An acidic helix flanked by loops poses a mixed chemical problem. Its carboxylates are costly to pull out of water without polar partners, while the hydrophobic side chains and exposed backbone beside them offer quite different contacts. Here that surface belonged to an AsnC family protein from Bacillota, and the binder was a nanobody. All structures and outcomes below were model predictions, and experiments might show something different.

Target sequence: MAKRPTMKQLQMNDQQQSKQLAKLTQELNDLKAKSTHTDERLKNLERREIITLLQEKNIPGSSKYRYTYEEIAEIVGTSPSTVARIAKEEGISRRTYKVL

Starting nanobody: QVKLEESGGGSVQAGGSLRLSCAASGHTDSNATMGWFRQVPGKEREGVARIYMPRGSTWYADSVRDRFTISQDNAKNTVYLQMNSLKLEDTAIYYCTLRVIRGGGGGSSEEVWGQGTQVTVSS

A model of the two together, with the target as the first chain:
């Protein structure tokens, strides 16, 4: 009697397997969230690099910028429109409408 | 001097893969970007992917992101475009390009184009 598994014992084993699957699913979701956070950090570092390159001069003391928007985009691996958008958002756009 | 030699084009069924190669020869400045454009006849050229050779920074058009991969060899004189999960919309002439980054955008940029290679995706 006590050695044969009952229907309830078989159902409890299935519930344990379901709990293990739920745990693995949760662990996968946690890893996906960490990957998303890492992507956001990488985008922030890319933005900082773009801002640095936007302000870089061809020689110390020069008024001439070292790189064009297109060149910056190629260096960092993005689009010229992204560089232009970031320049505008940071108030360092190179357009003729500079505020005095 | 700089010449680009493209290879690897051809015909493939949708869902298939192709690998394009582009070898640069001549006196190339290492501060350069190589990449790929494509053109469907009657439409404007579209940038596909590029790589900044010194750092390996890459860019992809949204339409090919996660399906195409650009890479370079150890000598950094050849780039590859691995095209996976090809769609009918990827049918085009693919051109390899090289652009030297000289700073300031002043003067001529050395933008070199290959002859183009046909990629045809059929259902």
């Amino acid at each position: 009697m006590a050695k044969r598994p009952t229907m309830k014992q078989l159902q409890m084993n299935d519930q344990q397997q379901s709990k293990q699957l739920a745990k693995l699913t949760q662990e996968l979701n946690d890893l996906k969230a960490k990957s998303t956070h890492t992507d956001e950090r990488l985008k922030n570092l890319e933005r900082r690099e773009i801002i640095t390159l936007l302000q870089e001069k061809n020689i110390p003391g020069s008024s001439k910028y070292r790189y064009t928007y297109e060149e910056i985009a190629e260096i960092v691996g993005t689009s010229p429109s992204t560089v232009a958008r970031i320049a505008k958002e940071e108030g360092i756009s190179r357009r003729t409408y500079k505020v005095l | 001097q700089v010449k680009l030699e493209e290879s690897g084009g051809g015909s493939v069924q949708a869902g298939g893969s192709l690998r394009l190669s582009c070898a640069a020869s001549g006196h190339t400045d290492s501060n350069a970007t190589m990449g790929w454009f494509r053109q469907v006849p009657g439409k404007e050229r579209e940038g596909v992917a590029r790589i900044y050779m010194p750092r390996g920074s890459t860019w992809y058009a949204d339409s090919v992101r996660d399906r195409f991969t650009i890479s370079q060899d150890n000598a950094k004189n050849t780039v590859y475009l691995q095209m996976n999960s090809l769609k009918l919309e990827d049918t085009a002439i693919y051109y390899c390009t090289l652009r030297v980054i000289r700073g300031g955008g002043g003067g001529s940029s050395e933008e070199v184009w290959g002859q183009g290679t046909q990629v045809t995706v059929s259902s």

Numbering is sequential along each chain and follows no antibody scheme. Of the nanobody's binding loops, CDR1 initially offered Thr33 to target Glu74. CDR2 lay along target residues 74 to 78 and reached target Glu49, while CDR3 met target Arg66, Tyr67, Glu70, Glu71 and Glu74. Each round made replacements in the nanobody, starting from the best design so far.

Round 1 changed arginine 55 to threonine, serine 57 to glycine and glycine 104 to alanine, a set predicted to be unfavorable for binding. Binder Arg55 had formed a salt bridge with target Glu49, while binder Ser57 and Gly104 had hydrogen-bonded to the target backbone at Ile75 and Arg66, respectively. The variant could not be placed reliably, but losing both a charge and a hydroxyl plausibly loosened CDR2.

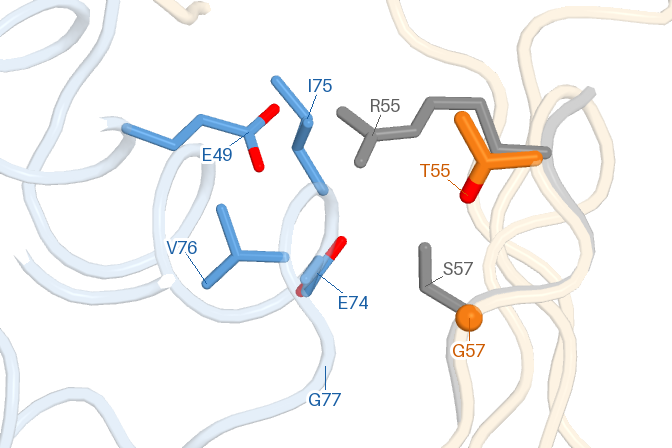
Arginine 55 to threonine and serine 57 to glycine are overlaid on the earlier pose, with old side chains gray, new ones orange, and target residues including Glu49, Ile75 and Val76 blue. Only one of the repeated predictions is pictured each time, with dashes for its possible hydrogen bonds; a bond that most other predictions lack is treated as absent in the text.

Round 2 changed threonine 58 to glutamine and glycine 104 to asparagine. Per the model, binding moved upward, and both replacements were kept. Binder position 58 only grazed target Gly77, before and after. Binder Asn104 gave up glycine's backbone bond and brushed target Asn58 and Arg66. The pose shifted, bringing binder Ile101 against target Ile75. That extra hydrophobic burial may explain the gain, though neither replacement was tested alone.

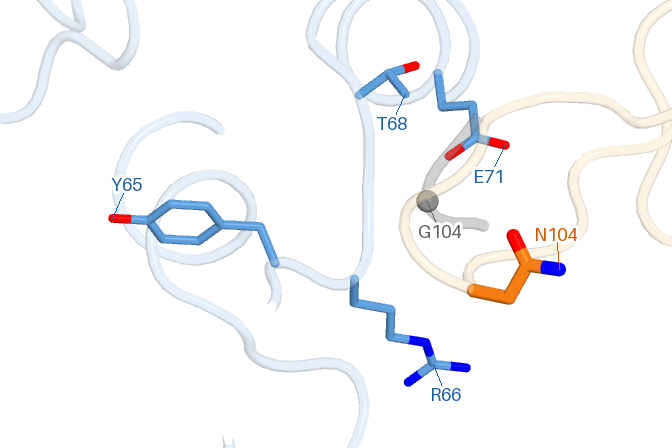
Glycine 104 to asparagine is shown with target Tyr65, Arg66, Thr68 and Glu71.

Round 3 changed serine 30 to aspartate, valine 100 to proline and serine 108 to asparagine. This variant was predicted to bind much worse. Of these binder residues, only Ser108 had held a steady contact, through its backbone to target Glu71. No dependable pose emerged. Proline restricts the backbone and might have distorted CDR3.

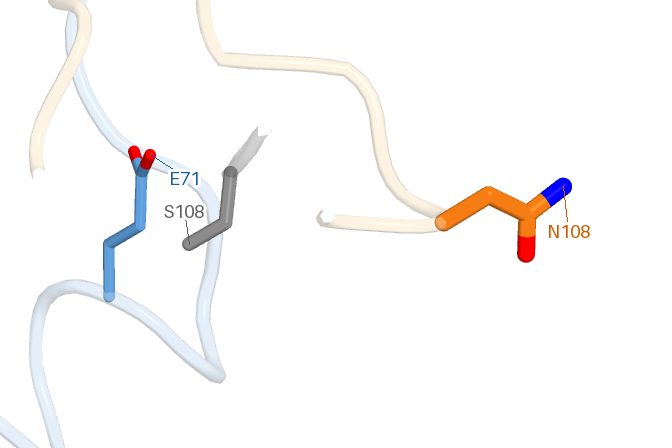
Serine 108 to asparagine is overlaid on the earlier pose beside target Glu71.

In round 4, tryptophan 59 to leucine and glycine 106 to serine were predicted to leave a far poorer binder. Binder Trp59 had rested against target Thr78, whereas binder Gly106 had only skimmed target Thr68. The new arrangement was uncertain, but leucine may have been too small to replace the broad indole ring.

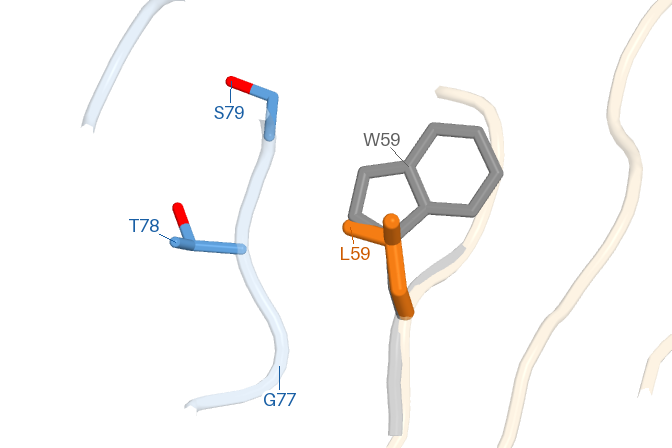
Tryptophan 59 to leucine is overlaid on the earlier pose near target Gly77, Thr78 and Ser79.

Round 5 changed glutamine 58 to threonine, asparagine 104 to glycine and serine 108 to glycine. Versus the best design so far, this was expected to be much the weaker binder. It had no trustworthy pose. Undoing round 2 left the starting sequence with only Gly108 different, so a drop larger than that round's gain suggested that serine mattered. Glycine could still offer its backbone to target Glu71, but perhaps left the loop too flexible.

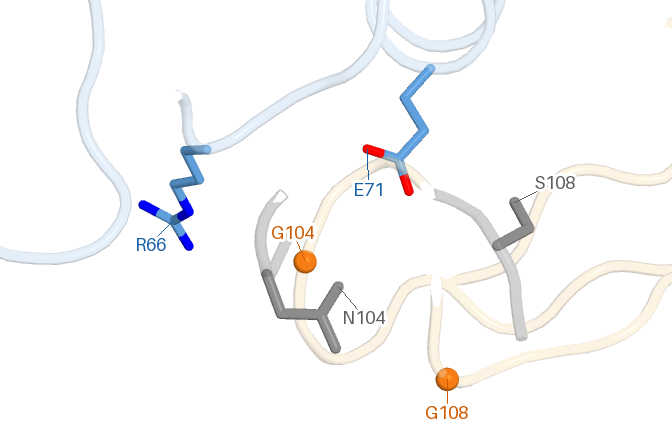
Asparagine 104 to glycine and serine 108 to glycine are overlaid on the earlier pose near target Arg66 and Glu71.

Round 6 combined glutamine 58 to asparagine, asparagine 104 to tryptophan and serine 108 to threonine, and was computed to be unfavorable for binding. Binder Asn104 had lain lightly against target Asn58 and Arg66, a polar spot that might accommodate an indole poorly. Threonine kept serine's hydroxyl but added a branch. Without a reliable pose, the cause remained open.

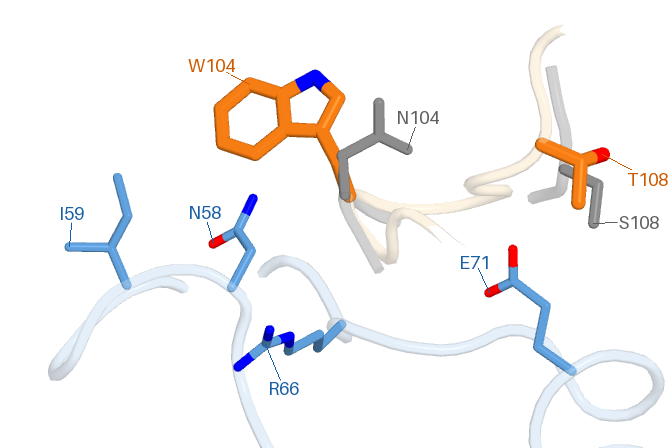
Asparagine 104 to tryptophan and serine 108 to threonine appear with target Asn58, Ile59, Arg66 and Glu71.

After proline 54 to leucine and serine 108 to asparagine in round 7, modelled binding moved downward. Binder Pro54 had made no lasting contact, and binder Ser108 had reached target Glu71 through its backbone. The new contacts were unresolved, although either replacement could have altered the shape of its loop.

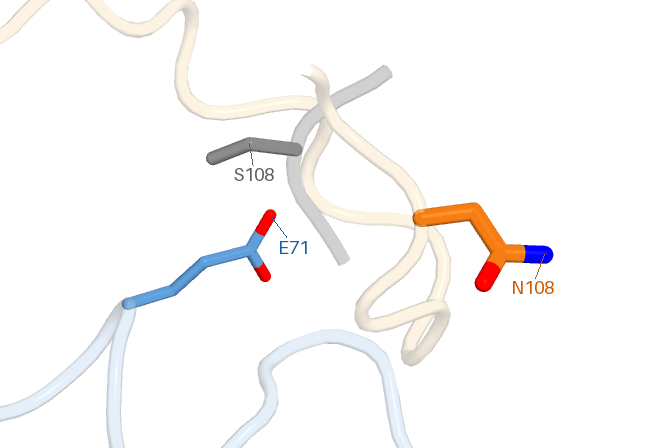
Serine 108 to asparagine is superimposed on the earlier pose with target Glu71.

Round 8 changed tyrosine 52 to phenylalanine, serine 57 to arginine and serine 108 to alanine. The model had this variant binding much worse. Binder Tyr52 had covered target Glu74 and Ile75, and binder Ser57 had nestled against target Ile75 and Val76. No convincing pose remained. Three hydroxyls were gone, and arginine may have been too long for a position so near the target backbone.

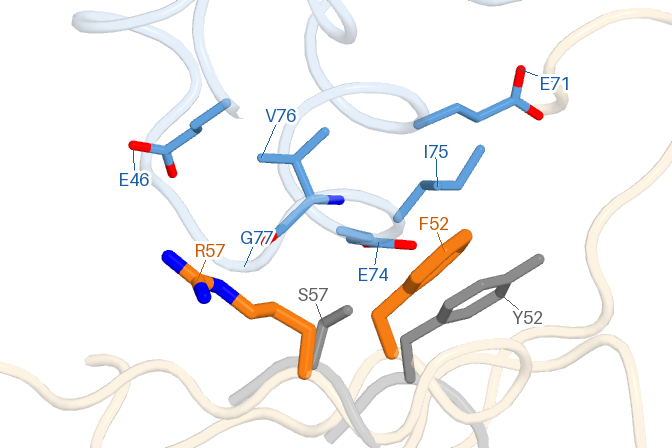
Tyrosine 52 to phenylalanine and serine 57 to arginine are overlaid on the earlier pose near target Glu74, Ile75 and Val76.

In round 9, methionine 53 to arginine and serine 108 to asparagine were predicted to make a far poorer binder. Binder Met53, in CDR2, had no steady target partner, and the variant's placement was uncertain. Asparagine 108 had now appeared in three losing combinations, casting suspicion on it without isolating it.

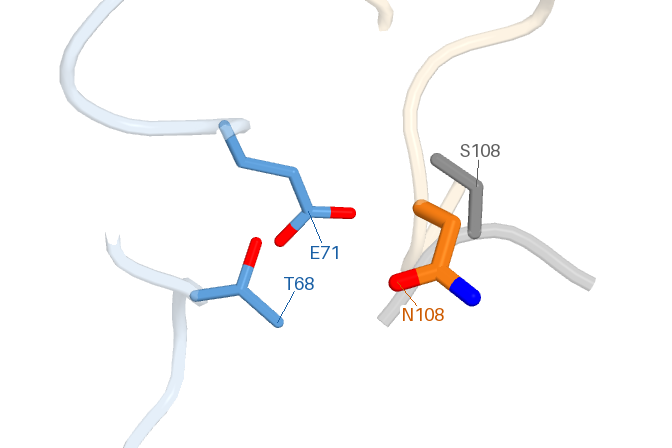
Serine 108 to asparagine is shown with target Thr68 and Glu71.

Round 10 changed tyrosine 52 to leucine, arginine 99 to tyrosine and serine 108 to glycine, giving what was expected to be a much weaker binder. Binder Arg99 had formed salt bridges with target Glu70 and Glu74, which neutral tyrosine cannot do. That was a plausible cost, but the aromatic ring over target Ile75 disappeared too, and no pose was secure.

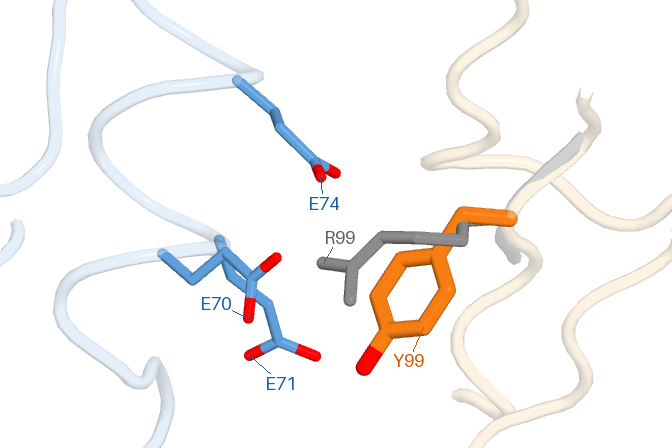
Arginine 99 to tyrosine is overlaid on the earlier pose near target Glu70, Glu71 and Glu74.

Round 11, isoleucine 101 to leucine with glycine 105 to glutamate, was predicted to be unfavorable for binding. Binder Ile101 had fitted against target Tyr67, Glu71 and Ile75, and binder Gly105 had bonded backbone to backbone with target Arg66. The new geometry was unclear. Leucine's different branching might have fitted less well, and glutamate brought negative charge toward an acidic site.

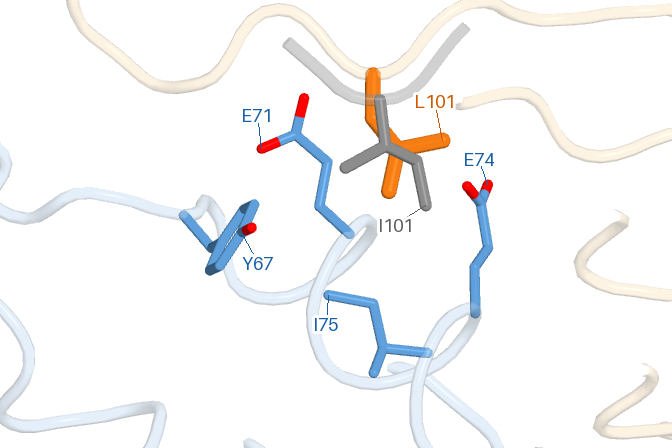
Isoleucine 101 to leucine appears with target Tyr67, Glu71, Glu74 and Ile75.

Round 12 changed arginine 50 to asparagine, serine 57 to leucine and glycine 103 to tryptophan. Computed binding moved downward, and the nanobody adopted a different pose. Binder position 50 traded target Glu74 and Thr78 for a hydrogen bond to target Arg66. Binder Leu57 lay against target Tyr67 and Ile75 without serine's hydrogen bond, and binder position 103 left the region of target Arg66 to bond with target Glu90. These new contacts apparently did not repay those lost.

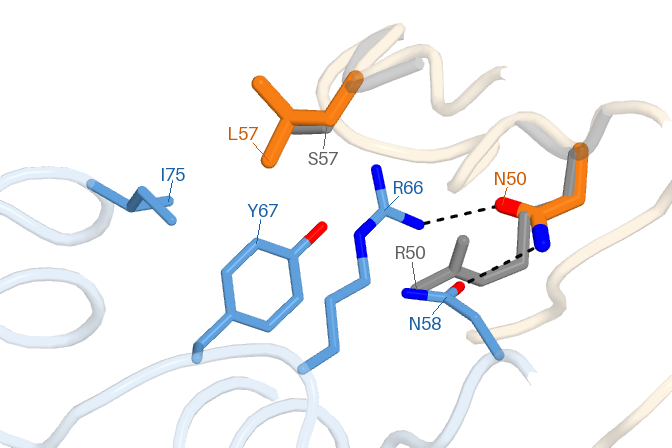
Serine 57 to leucine and arginine 50 to asparagine appear with target Asn58, Arg66, Tyr67 and Ile75, the old binder overlaid on the new pose.

Round 13 changed threonine 28 to isoleucine, methionine 53 to arginine and glutamate 111 to lysine. This variant was predicted to bind far better and became the best design so far. None of these positions, one in each CDR, touched the target steadily before or after, so their own contacts did not explain the gain. Elsewhere, binder Trp59 gained packing against target Gly77, the backbone of binder Arg102 bonded to target Glu71, and binder Ser108 bonded to target Thr68. A more positive net charge may have suited the acidic site, or the loops may have settled differently.

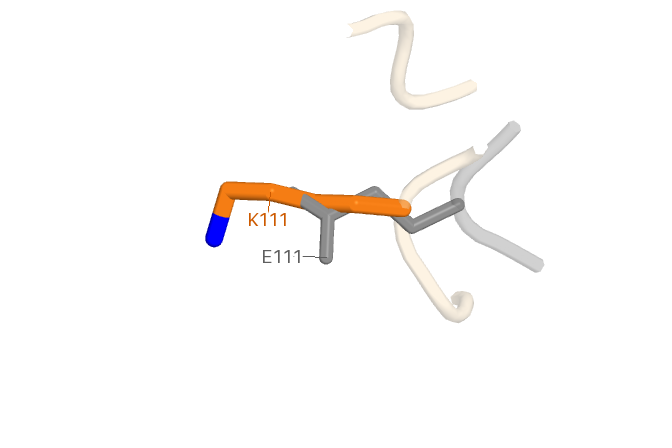
Glutamate 111 to lysine is shown, with no target residue near enough to draw.

In round 14, arginine 50 to leucine, tyrosine 52 to tryptophan and glycine 103 to asparagine were predicted to leave a much poorer binder. Binder Arg50 had hydrogen-bonded to the target backbone at Ala73 and Thr78, which leucine's side chain cannot do. The variant found no reliable pose, and the two larger side chains might also have crowded the interface.

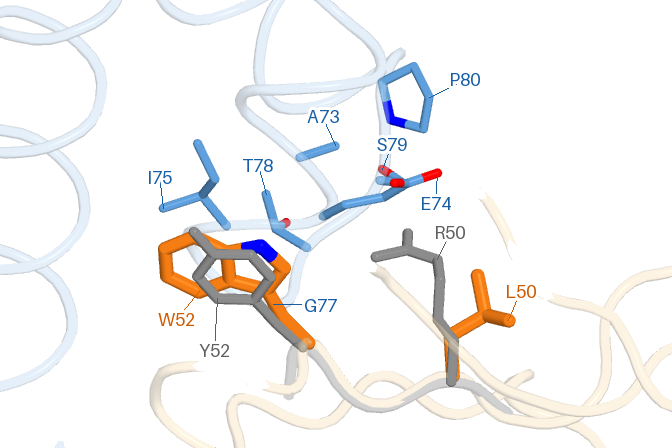
Arginine 50 to leucine and tyrosine 52 to tryptophan are overlaid on the earlier pose near target Ala73, Glu74, Ile75 and Thr78.

Round 15 changed serine 57 to tyrosine, glycine 103 to aspartate and glycine 105 to isoleucine. This was expected to be the weaker binder by far. All three small residues had made hydrogen bonds, binder Gly103 through its backbone to target Arg66 and Glu71. Although the new pose was doubtful, added bulk and a carboxylate near that glutamate were plausible penalties.

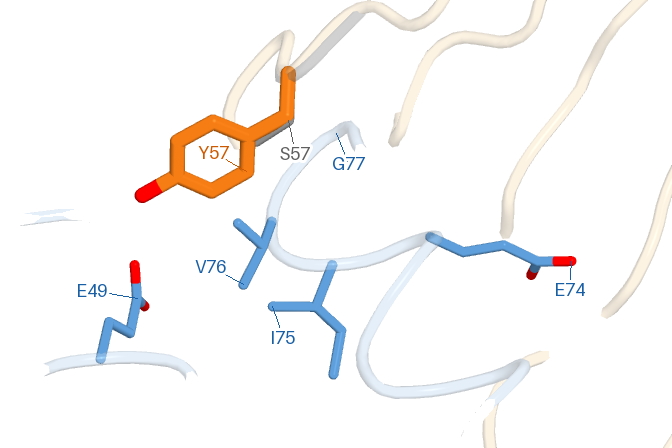
Serine 57 to tyrosine is overlaid on the earlier pose near target Glu49, Ile75 and Val76.

Round 16 combined glutamine 58 to threonine, serine 108 to tyrosine and glutamate 110 to serine, and was computed to be strongly unfavorable for binding. Binder Ser108 had been bonding to target Thr68 and Glu70, while the other two positions made little or no contact. No clear pose resulted. Tyrosine may have been too large, and removing a negative charge evidently did not guarantee a gain.

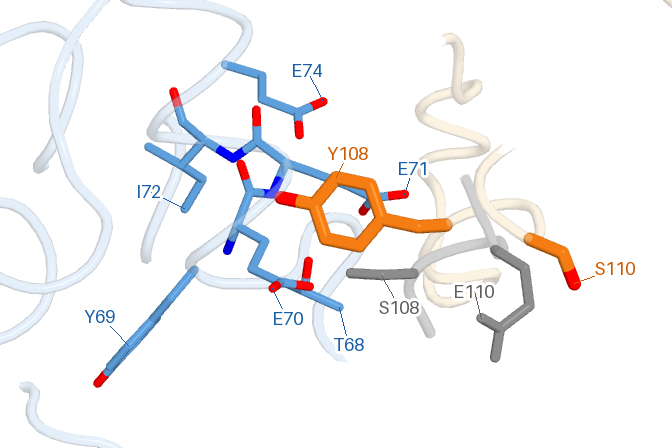
Serine 108 to tyrosine and glutamate 110 to serine are overlaid on the earlier pose near target Thr68, Glu70 and Glu71.

After glycine 103 to tyrosine and serine 108 to methionine in round 17, modelled binding moved sharply downward. The complex was poorly defined. Methionine had no hydroxyl to offer target Thr68 or Glu70, and tyrosine might have kept the binder backbone away from target Arg66 and Glu71.

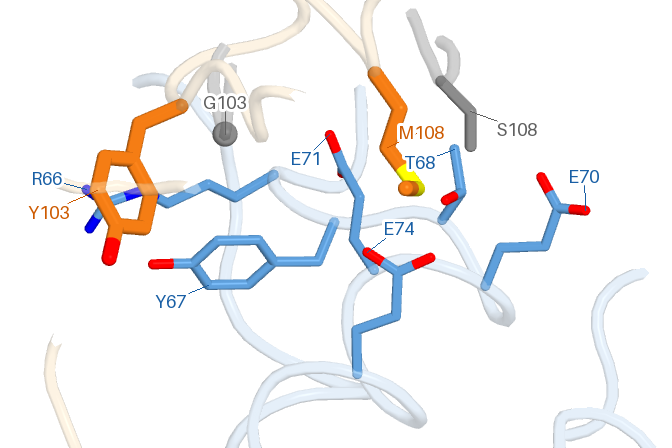
Serine 108 to methionine and glycine 103 to tyrosine are overlaid on the earlier pose near target Arg66, Thr68, Glu70 and Glu71.

Round 18 changed arginine 102 to leucine, asparagine 104 to aspartate and serine 108 to proline. This variant was predicted to bind much worse. Binder Arg102 and Asn104 had bonded through their backbones to target Glu71 and Asn58, respectively. No dependable pose emerged, but a more negative loop, stiffened by proline and lacking serine's hydroxyl, plausibly matched the site less well.

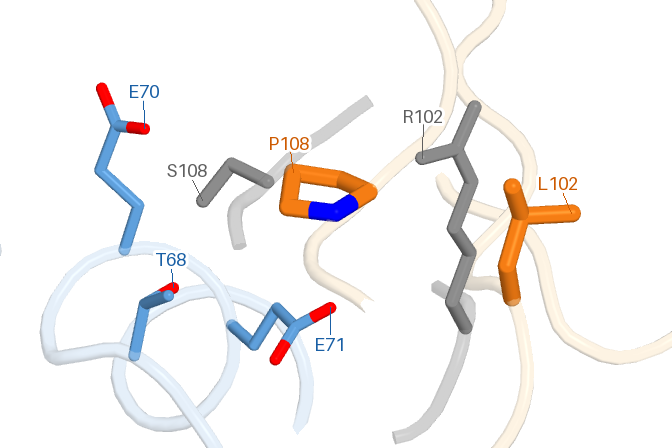
Serine 108 to proline and arginine 102 to leucine are overlaid on the earlier pose near target Thr68, Glu70 and Glu71.

The best design overall came from round 13, which added Ile28, Arg53 and Lys111 to the binder's Gln58 and Asn104 from round 2. It was predicted to bind far better than the starting nanobody, with moderate confidence in its modelled interface.

Final nanobody: QVKLEESGGGSVQAGGSLRLSCAASGHIDSNATMGWFRQVPGKEREGVARIYRPRGSQWYADSVRDRFTISQDNAKNTVYLQMNSLKLEDTAIYYCTLRVIRGNGGGSSEKVWGQGTQVTVSS

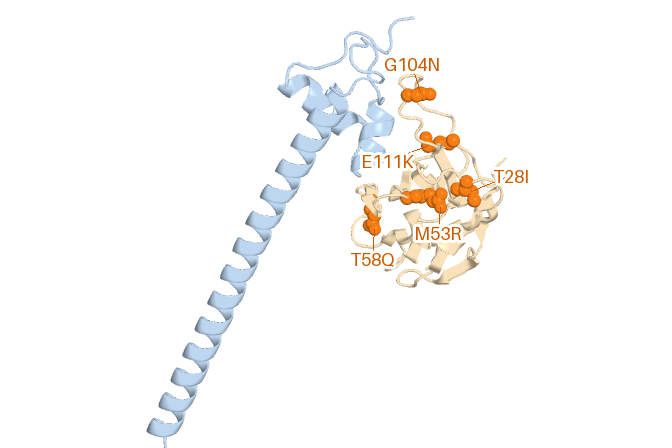
The whole final complex shows the target in pale blue, the binder in pale orange, and side chains that differ from the start as orange spheres.

The predictions favored a binder that met the acidic helix with positive charge and hydrogen bonds: Arg99 for target Glu70 and Glu74, Arg55 for target Glu49 nearby, Thr33 for target Glu74, and Arg50 for the target backbone. Packing came from the binder's aromatic Tyr52 and Trp59 and branched Ile101, around target Tyr67, Ile75 and Thr78. Close approaches favored small binder residues, namely Ser57, Ser108, and the glycines at 103 and 105 whose backbones bonded to target Arg66.

The predictions disfavored sets that removed those arginines, altered the packing residues, replaced the small ones or added acids to CDR3. Because replacements always came in groups, these assignments remained inferences. Both predicted gains preserved that core and changed residues at or beyond its edge, the larger one also making the nanobody more positive.